Shaping a minibinder for an SRA1/Sec31 domain-containing protein

The target is an SRA1/Sec31 domain-containing protein from Glomeromycetes, or possibly one domain of it: MTVETKLTDFRTATITQHWNDPPQKIFIKADDGYDRLDSYQIRLILEKILENCKNNSMVSDKRMVTDSEKRLALLFERLEKEQISESILGRLCKMCEYIKENDFTNALTIHSNLMTTDFENEGKWLLGIKRLLDLCKKKLESK

The starting design is an 89-residue minibinder: VKKKKKKKKLKKLKKIANKMIRFAKRELKEILKDSKDSKDNKEIKEYIEELYEEFPQFLGDLLKDHEEEYKKFPKKLEKIYKKFLKKLK

The site is mostly helical. Target M115, F119 and L127 offer a nonpolar surface, flanked by the target's basic R63, R71, K124, K130 and R131 and its acidic E120. The binder meets it with its first two helices. All structures and outcomes here come from computation, and none was measured in the laboratory. Each round mutates the working design, meaning the best binder so far, and is compared with it.

What happens with E27→N? In the binder's first helix, E27 forms salt bridges with target R71 and K124. Computed binding goes down. The model cannot place the variant reliably, so its contacts are unknown, but a neutral amide is probably a poor partner for these basic side chains.

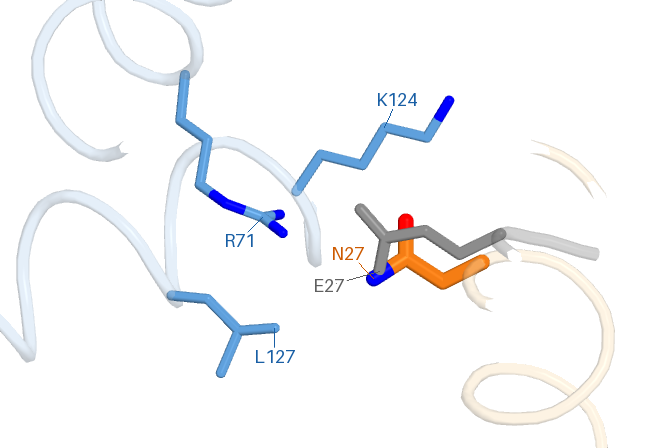
Binder E27→N beside target R71, K124 and L127, with the old side chain gray, the new one orange and target residues blue. Throughout, dashed lines are the polar contacts of just the one model drawn; the text goes by what most predictions agree on, which may be fewer bonds.

What does E30→K do? Binder E30, a turn further along, also pairs with target K124. The mutation is predicted to impair binding. Again no dependable complex emerges, though repulsion between the new lysine and target K124 is a plausible cause.

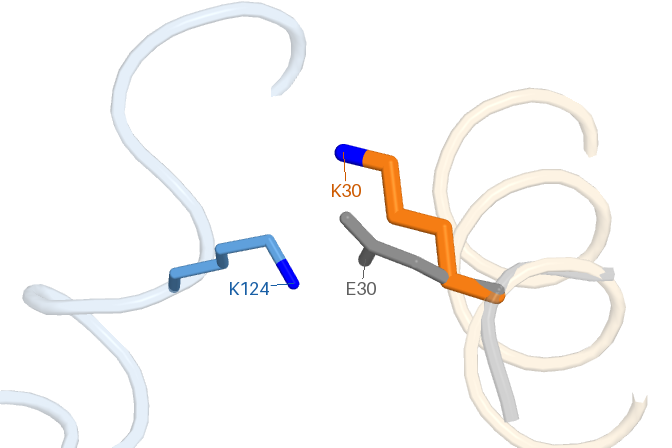
Binder E30→K near target K124, with the variant superimposed on the earlier design's pose.

How does K19→Q/Y47→M fare? Binder K19, in the first helix, only grazes target E120, while Y47, in the second, hydrogen-bonds to target D67 and R71 and rests against D67. Computed binding goes up sharply, and this becomes the working design. Q19 lies against target E120 and hydrogen-bonds to the backbone of target F119 and E120, while M47 leans on target R63. Glutamine's amide seems well suited to this stretch of backbone, but this round cannot divide the credit between the mutations.

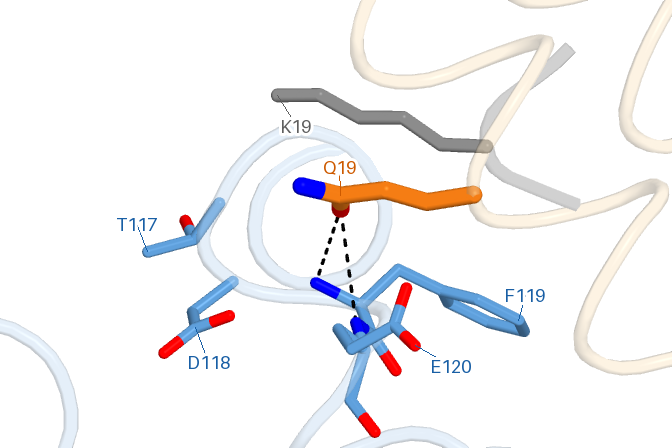
Binder K19→Q with target T117, D118, F119 and E120.

What comes of I16→M/E54→D? Binder I16, in the first helix, touches target T116, and E54, in the second, forms a salt bridge with target R131. The variant is less likely to bind, by the model. Both contacts survive, and D54 also meets target L127, but it sits close to target D134. That meeting of negative charges may be the cost, although M16 could contribute.

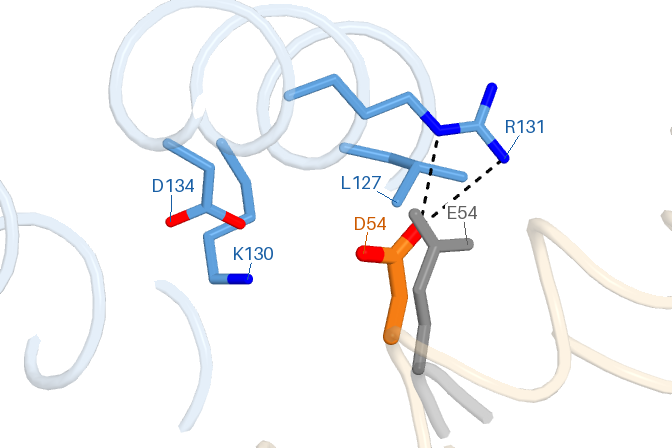
Binder E54→D among target L127, K130, R131 and D134.

What about E43→D/L62→E? Far apart along the binder's second helix, E43 lies against target R63 and forms a salt bridge with it, and L62 rests on target T116. Computed binding goes down steeply. D43 still touches target R63, but both it and binder E50 lose their salt bridges there, and E62 finds no lasting partner. Shorter reach at one position and lost nonpolar packing at the other could each be responsible.

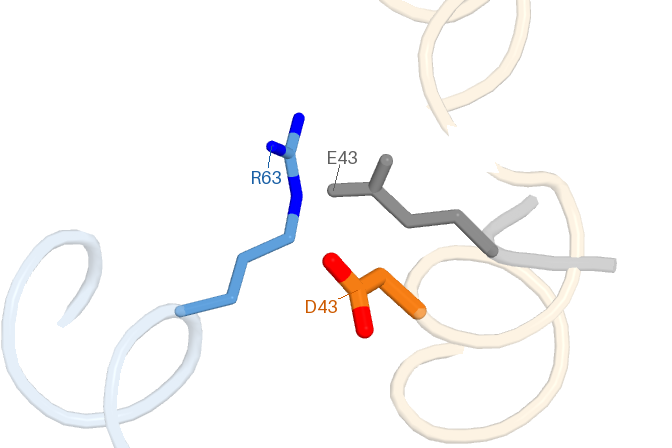
Binder E43→D beside target R63.

How does the model respond to E27→K/L62→S? Binder E27 pairs with target R71 and K124, and L62 contacts target T116. Together the mutations are predicted to impair binding severely. No trustworthy arrangement is found. Lysine would bring positive charge to a basic patch, and serine would offer little of leucine's packing surface.

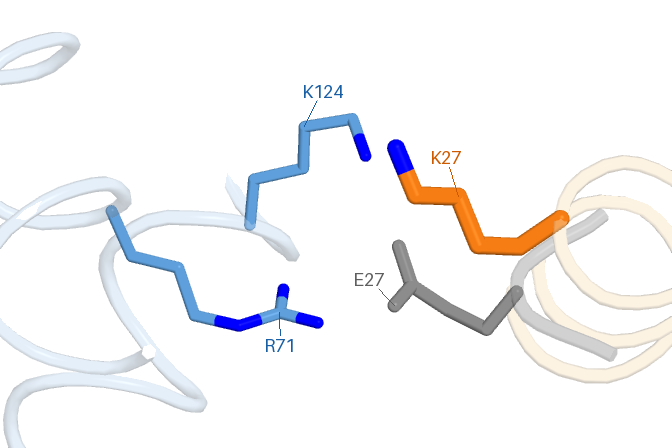
Binder E27→K near target R71 and K124, overlaid on the earlier design's pose.

And E27→R/E46→L? This replaces the same binder glutamate along with E46, a second-helix residue that just brushes target R63. By the model, the variant is far less likely to bind. Its placement is uncertain too. Repulsion between R27 and the target's basic patch would fit the earlier results at this position, though the effect of L46 is not separated.

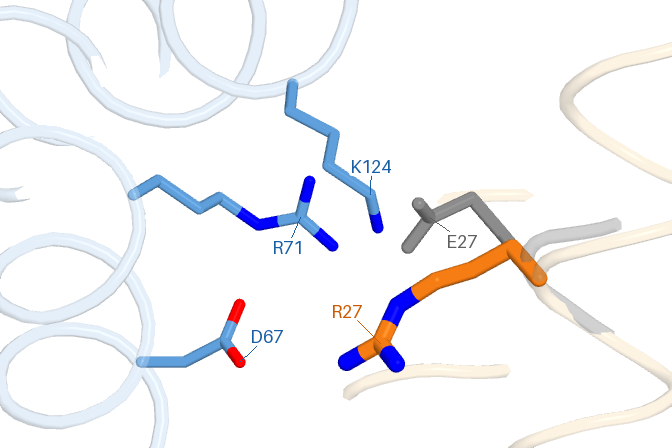
Binder E27→R near target D67, R71 and K124, superimposed on the earlier design's pose.

What follows from F23→L? From the binder's first helix, F23 lies across target F119, G123 and K124. Computed binding goes down a long way. L23 keeps target F119 and G123 but misses K124, and binder F55 loses touch with target F119. The broad ring probably fills the space over the target's glycine and supports neighboring packing in a way leucine cannot.

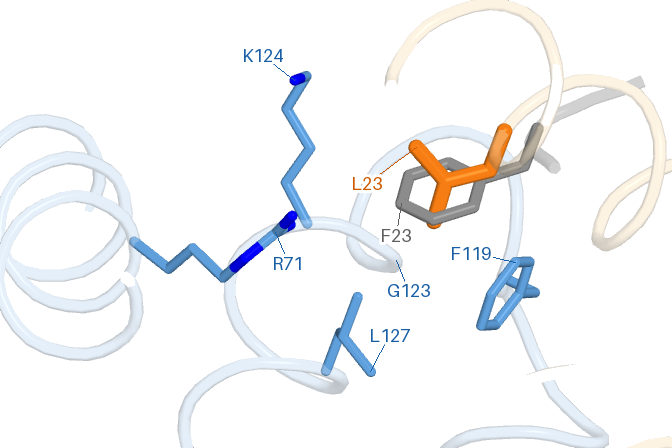
Binder F23→L with target R71, F119, G123, K124 and L127.

What is the effect of Q19→D/E50→A? Binder Q19 hydrogen-bonds to the target backbone, while E50 pairs with target R63 and touches target M64. The combination is predicted to impair binding. D19 loses the hydrogen bonds and puts negative charge near target E120, and A50 retains only the M64 contact. Either the repulsion or the missing polar bonds could account for the decline.

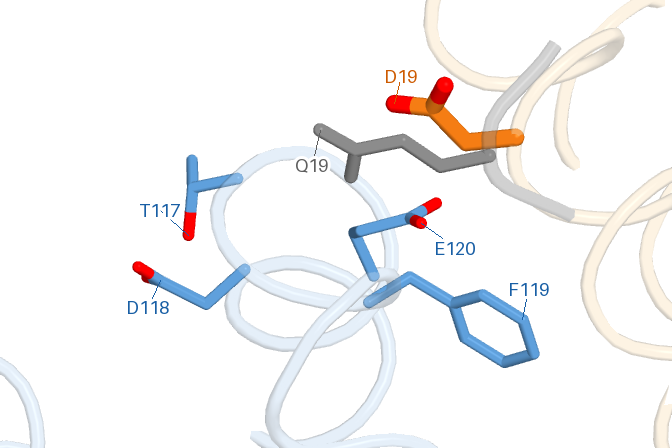
Binder Q19→D beside target T117, D118, F119 and E120.

Where does E46→L/F58→Q lead? Binder E46 makes only glancing contact with target R63, while F58, later in the same helix, nestles against target M115, L127 and K130. The model makes this variant much less likely to bind. L46 settles against target R63, Q58 keeps only target M115, and binder Q19 loses its bond to the target F119 backbone. Putting an amide in place of a ring on a largely nonpolar surface is a likely cause, though L46 may share the blame.

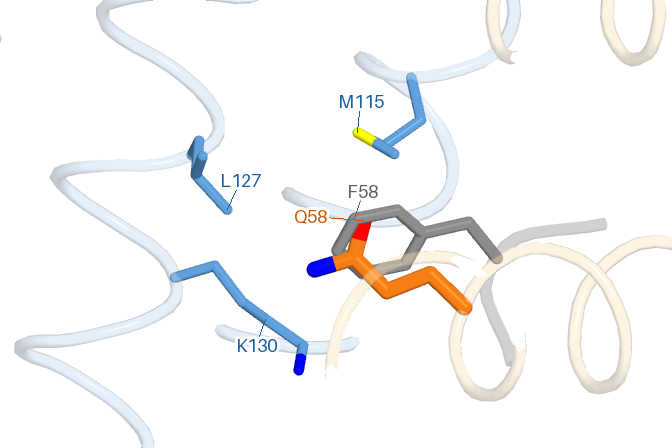
Binder F58→Q with target M115, L127 and K130.

How does L51→D turn out? Binder L51, in the second helix, has little contact with its target neighbors L127 and R131. Computed binding goes down heavily. D51 gains a salt bridge with target R131, but binder E54 loses its own, E50 loses its bridge to target R63, and F58 parts from target L127. A charge here appears to disturb more than its new pairing repays.

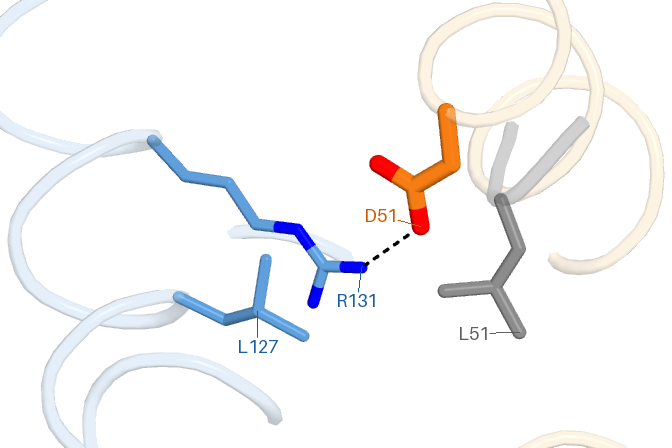
Binder L51→D near target L127 and R131.

What does I16→F/E50→Q bring? Binder I16 sits on target T116, and E50 engages target R63 and M64. The pair is predicted to impair binding greatly. F16 spreads over target M115, T116 and F119, while Q50 keeps target M64 without the R63 salt bridge. Binder Q19 loses its bond to target F119, and binder M20 and F55 lose packing against target M115 and F119, respectively. The larger ring may crowd its neighbors, and the lost charge may add to the damage.

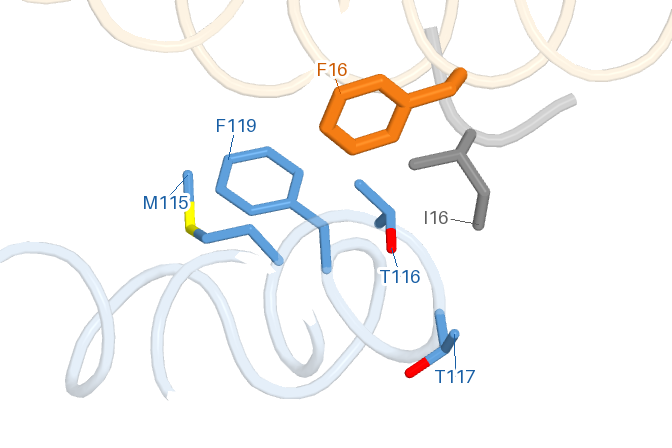
Binder I16→F with target M115, T116, T117 and F119.

What about F55→L? Binder F55 reaches from the second helix to target F119 and L127. This variant is less likely to bind, according to the model. L55 scarcely reaches target F119, and although binder F23 picks up target L127, the smaller side chain probably leaves the nonpolar surface less well covered.

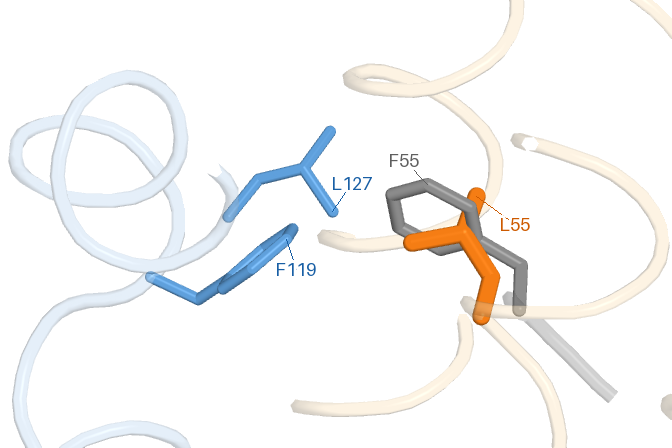
Binder F55→L beside target F119 and L127.

What results from E27→D/F58→A? Binder E27 bridges target R71 and K124, and F58 covers target M115, L127 and K130. Computed binding goes down markedly. D27 keeps both salt bridges, whereas A58 has no consistent contact. Binder Q19 also loses its bond to target F119, and binder E54 comes near the like charge of target D134. The missing ring is the likelier cause, but this does not show that aspartate is harmless.

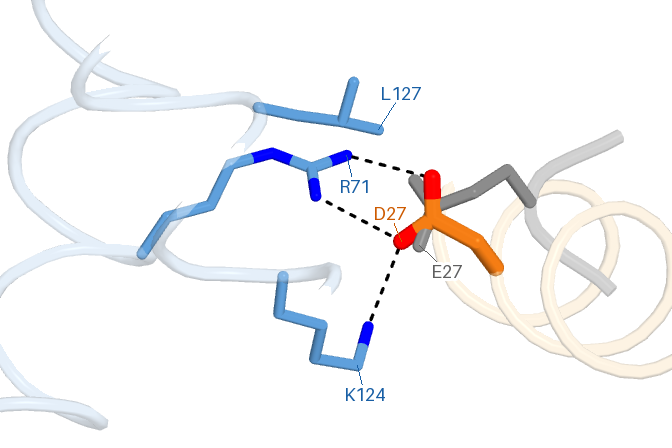
Binder E27→D with target R71, K124 and L127.

How does R26→Q/E30→N compare? These first-helix binder residues form salt bridges with target E120 and K124, respectively. Computed binding is essentially unchanged, and the working design stays as it is. Neither amide holds a contact, binder R22 loses its bridge to target E120, and Q19 loses its bond to target F119. These salt bridges seem to add little, which suggests that the earlier lysine at position 30 suffered mainly from its positive charge.

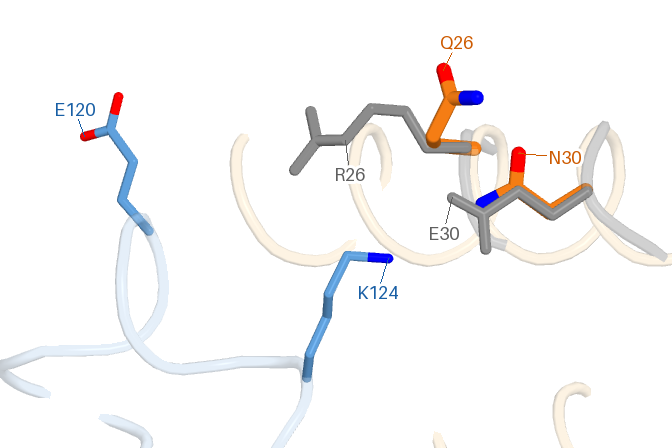
Binder R26→Q/E30→N near target E120 and K124.

What happens with L13→N? Binder L13, in the first helix, has no persistent contact with the target. The mutation is predicted to improve binding and joins the working design. N13 makes no lasting contact either, so the contacts do not explain the gain.

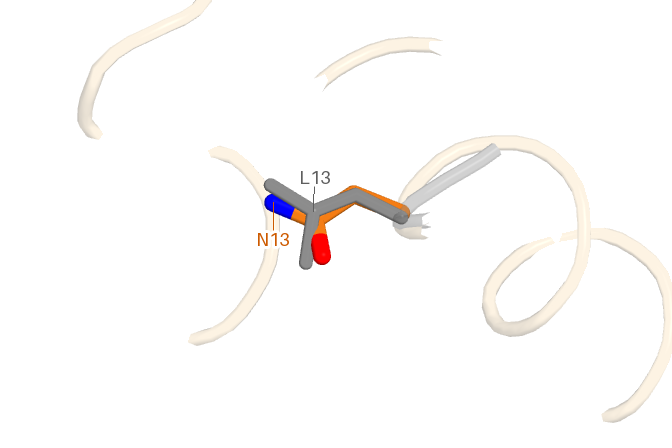
Binder L13→N, with no target residue near enough to draw.

What does Q19→K do? It restores the binder's original lysine where glutamine hydrogen-bonds to the backbone of target F119 and E120. Computed binding goes down, so Q19 stays. K19 rests against target F119 without those bonds, and nearby packing shifts, with binder F23 leaving target K124 and F55 leaving target F119. This single mutation shows that glutamine contributes in the model, probably through its backbone bonds, while the share of binder M47 remains unknown.

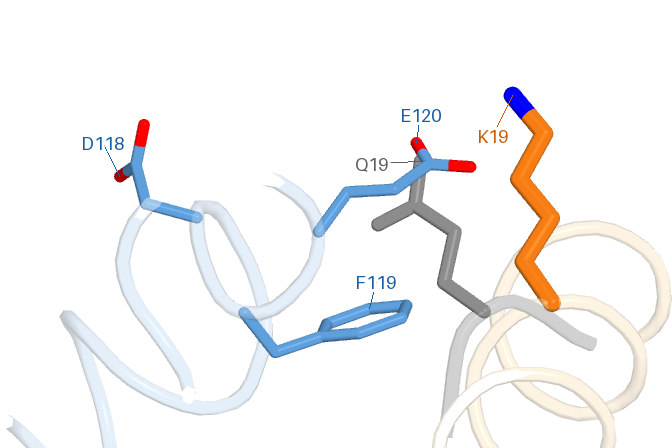
Binder Q19→K beside target D118, F119 and E120.

The best design overall carries L13→N/K19→Q/Y47→M. Its interface is modelled with confidence, and it is predicted to be far more likely to bind than the starting design.

Its sequence is: VKKKKKKKKLKKNKKIANQMIRFAKRELKEILKDSKDSKDNKEIKEMIEELYEEFPQFLGDLLKDHEEEYKKFPKKLEKIYKKFLKKLK

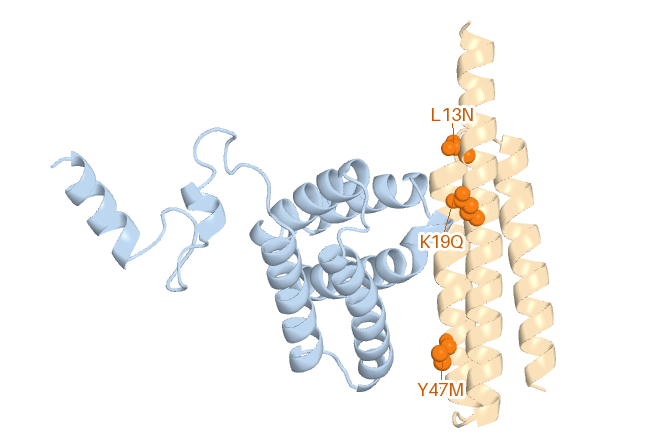
The whole final complex, with the target pale blue, the binder pale orange and the side chains changed by L13→N/K19→Q/Y47→M as orange spheres.

What does this target want from a binder? The predictions favor aromatic rings at binder positions 23 and 55, against target F119, and probably at 58, against target M115, L127 and K130. They favor glutamine at 19 for the target backbone and an acid at 27 facing target R71 and K124. On the weaker evidence of paired mutations, they also favor glutamates at 43 and 50 near target R63 and at 54 near target R131, methionine at 47, and binder I16 and L62 against target T116. Asparagine is preferred to leucine at 13 for no evident reason, and positions 26 and 30 tolerate neutral amides.

The predictions argue against positive charge at binder positions 27 and 30, aspartate at 51 and perhaps 19, and smaller side chains in place of the three phenylalanines. They also suggest that a new contact is worth little if neighboring residues lose theirs to make room for it.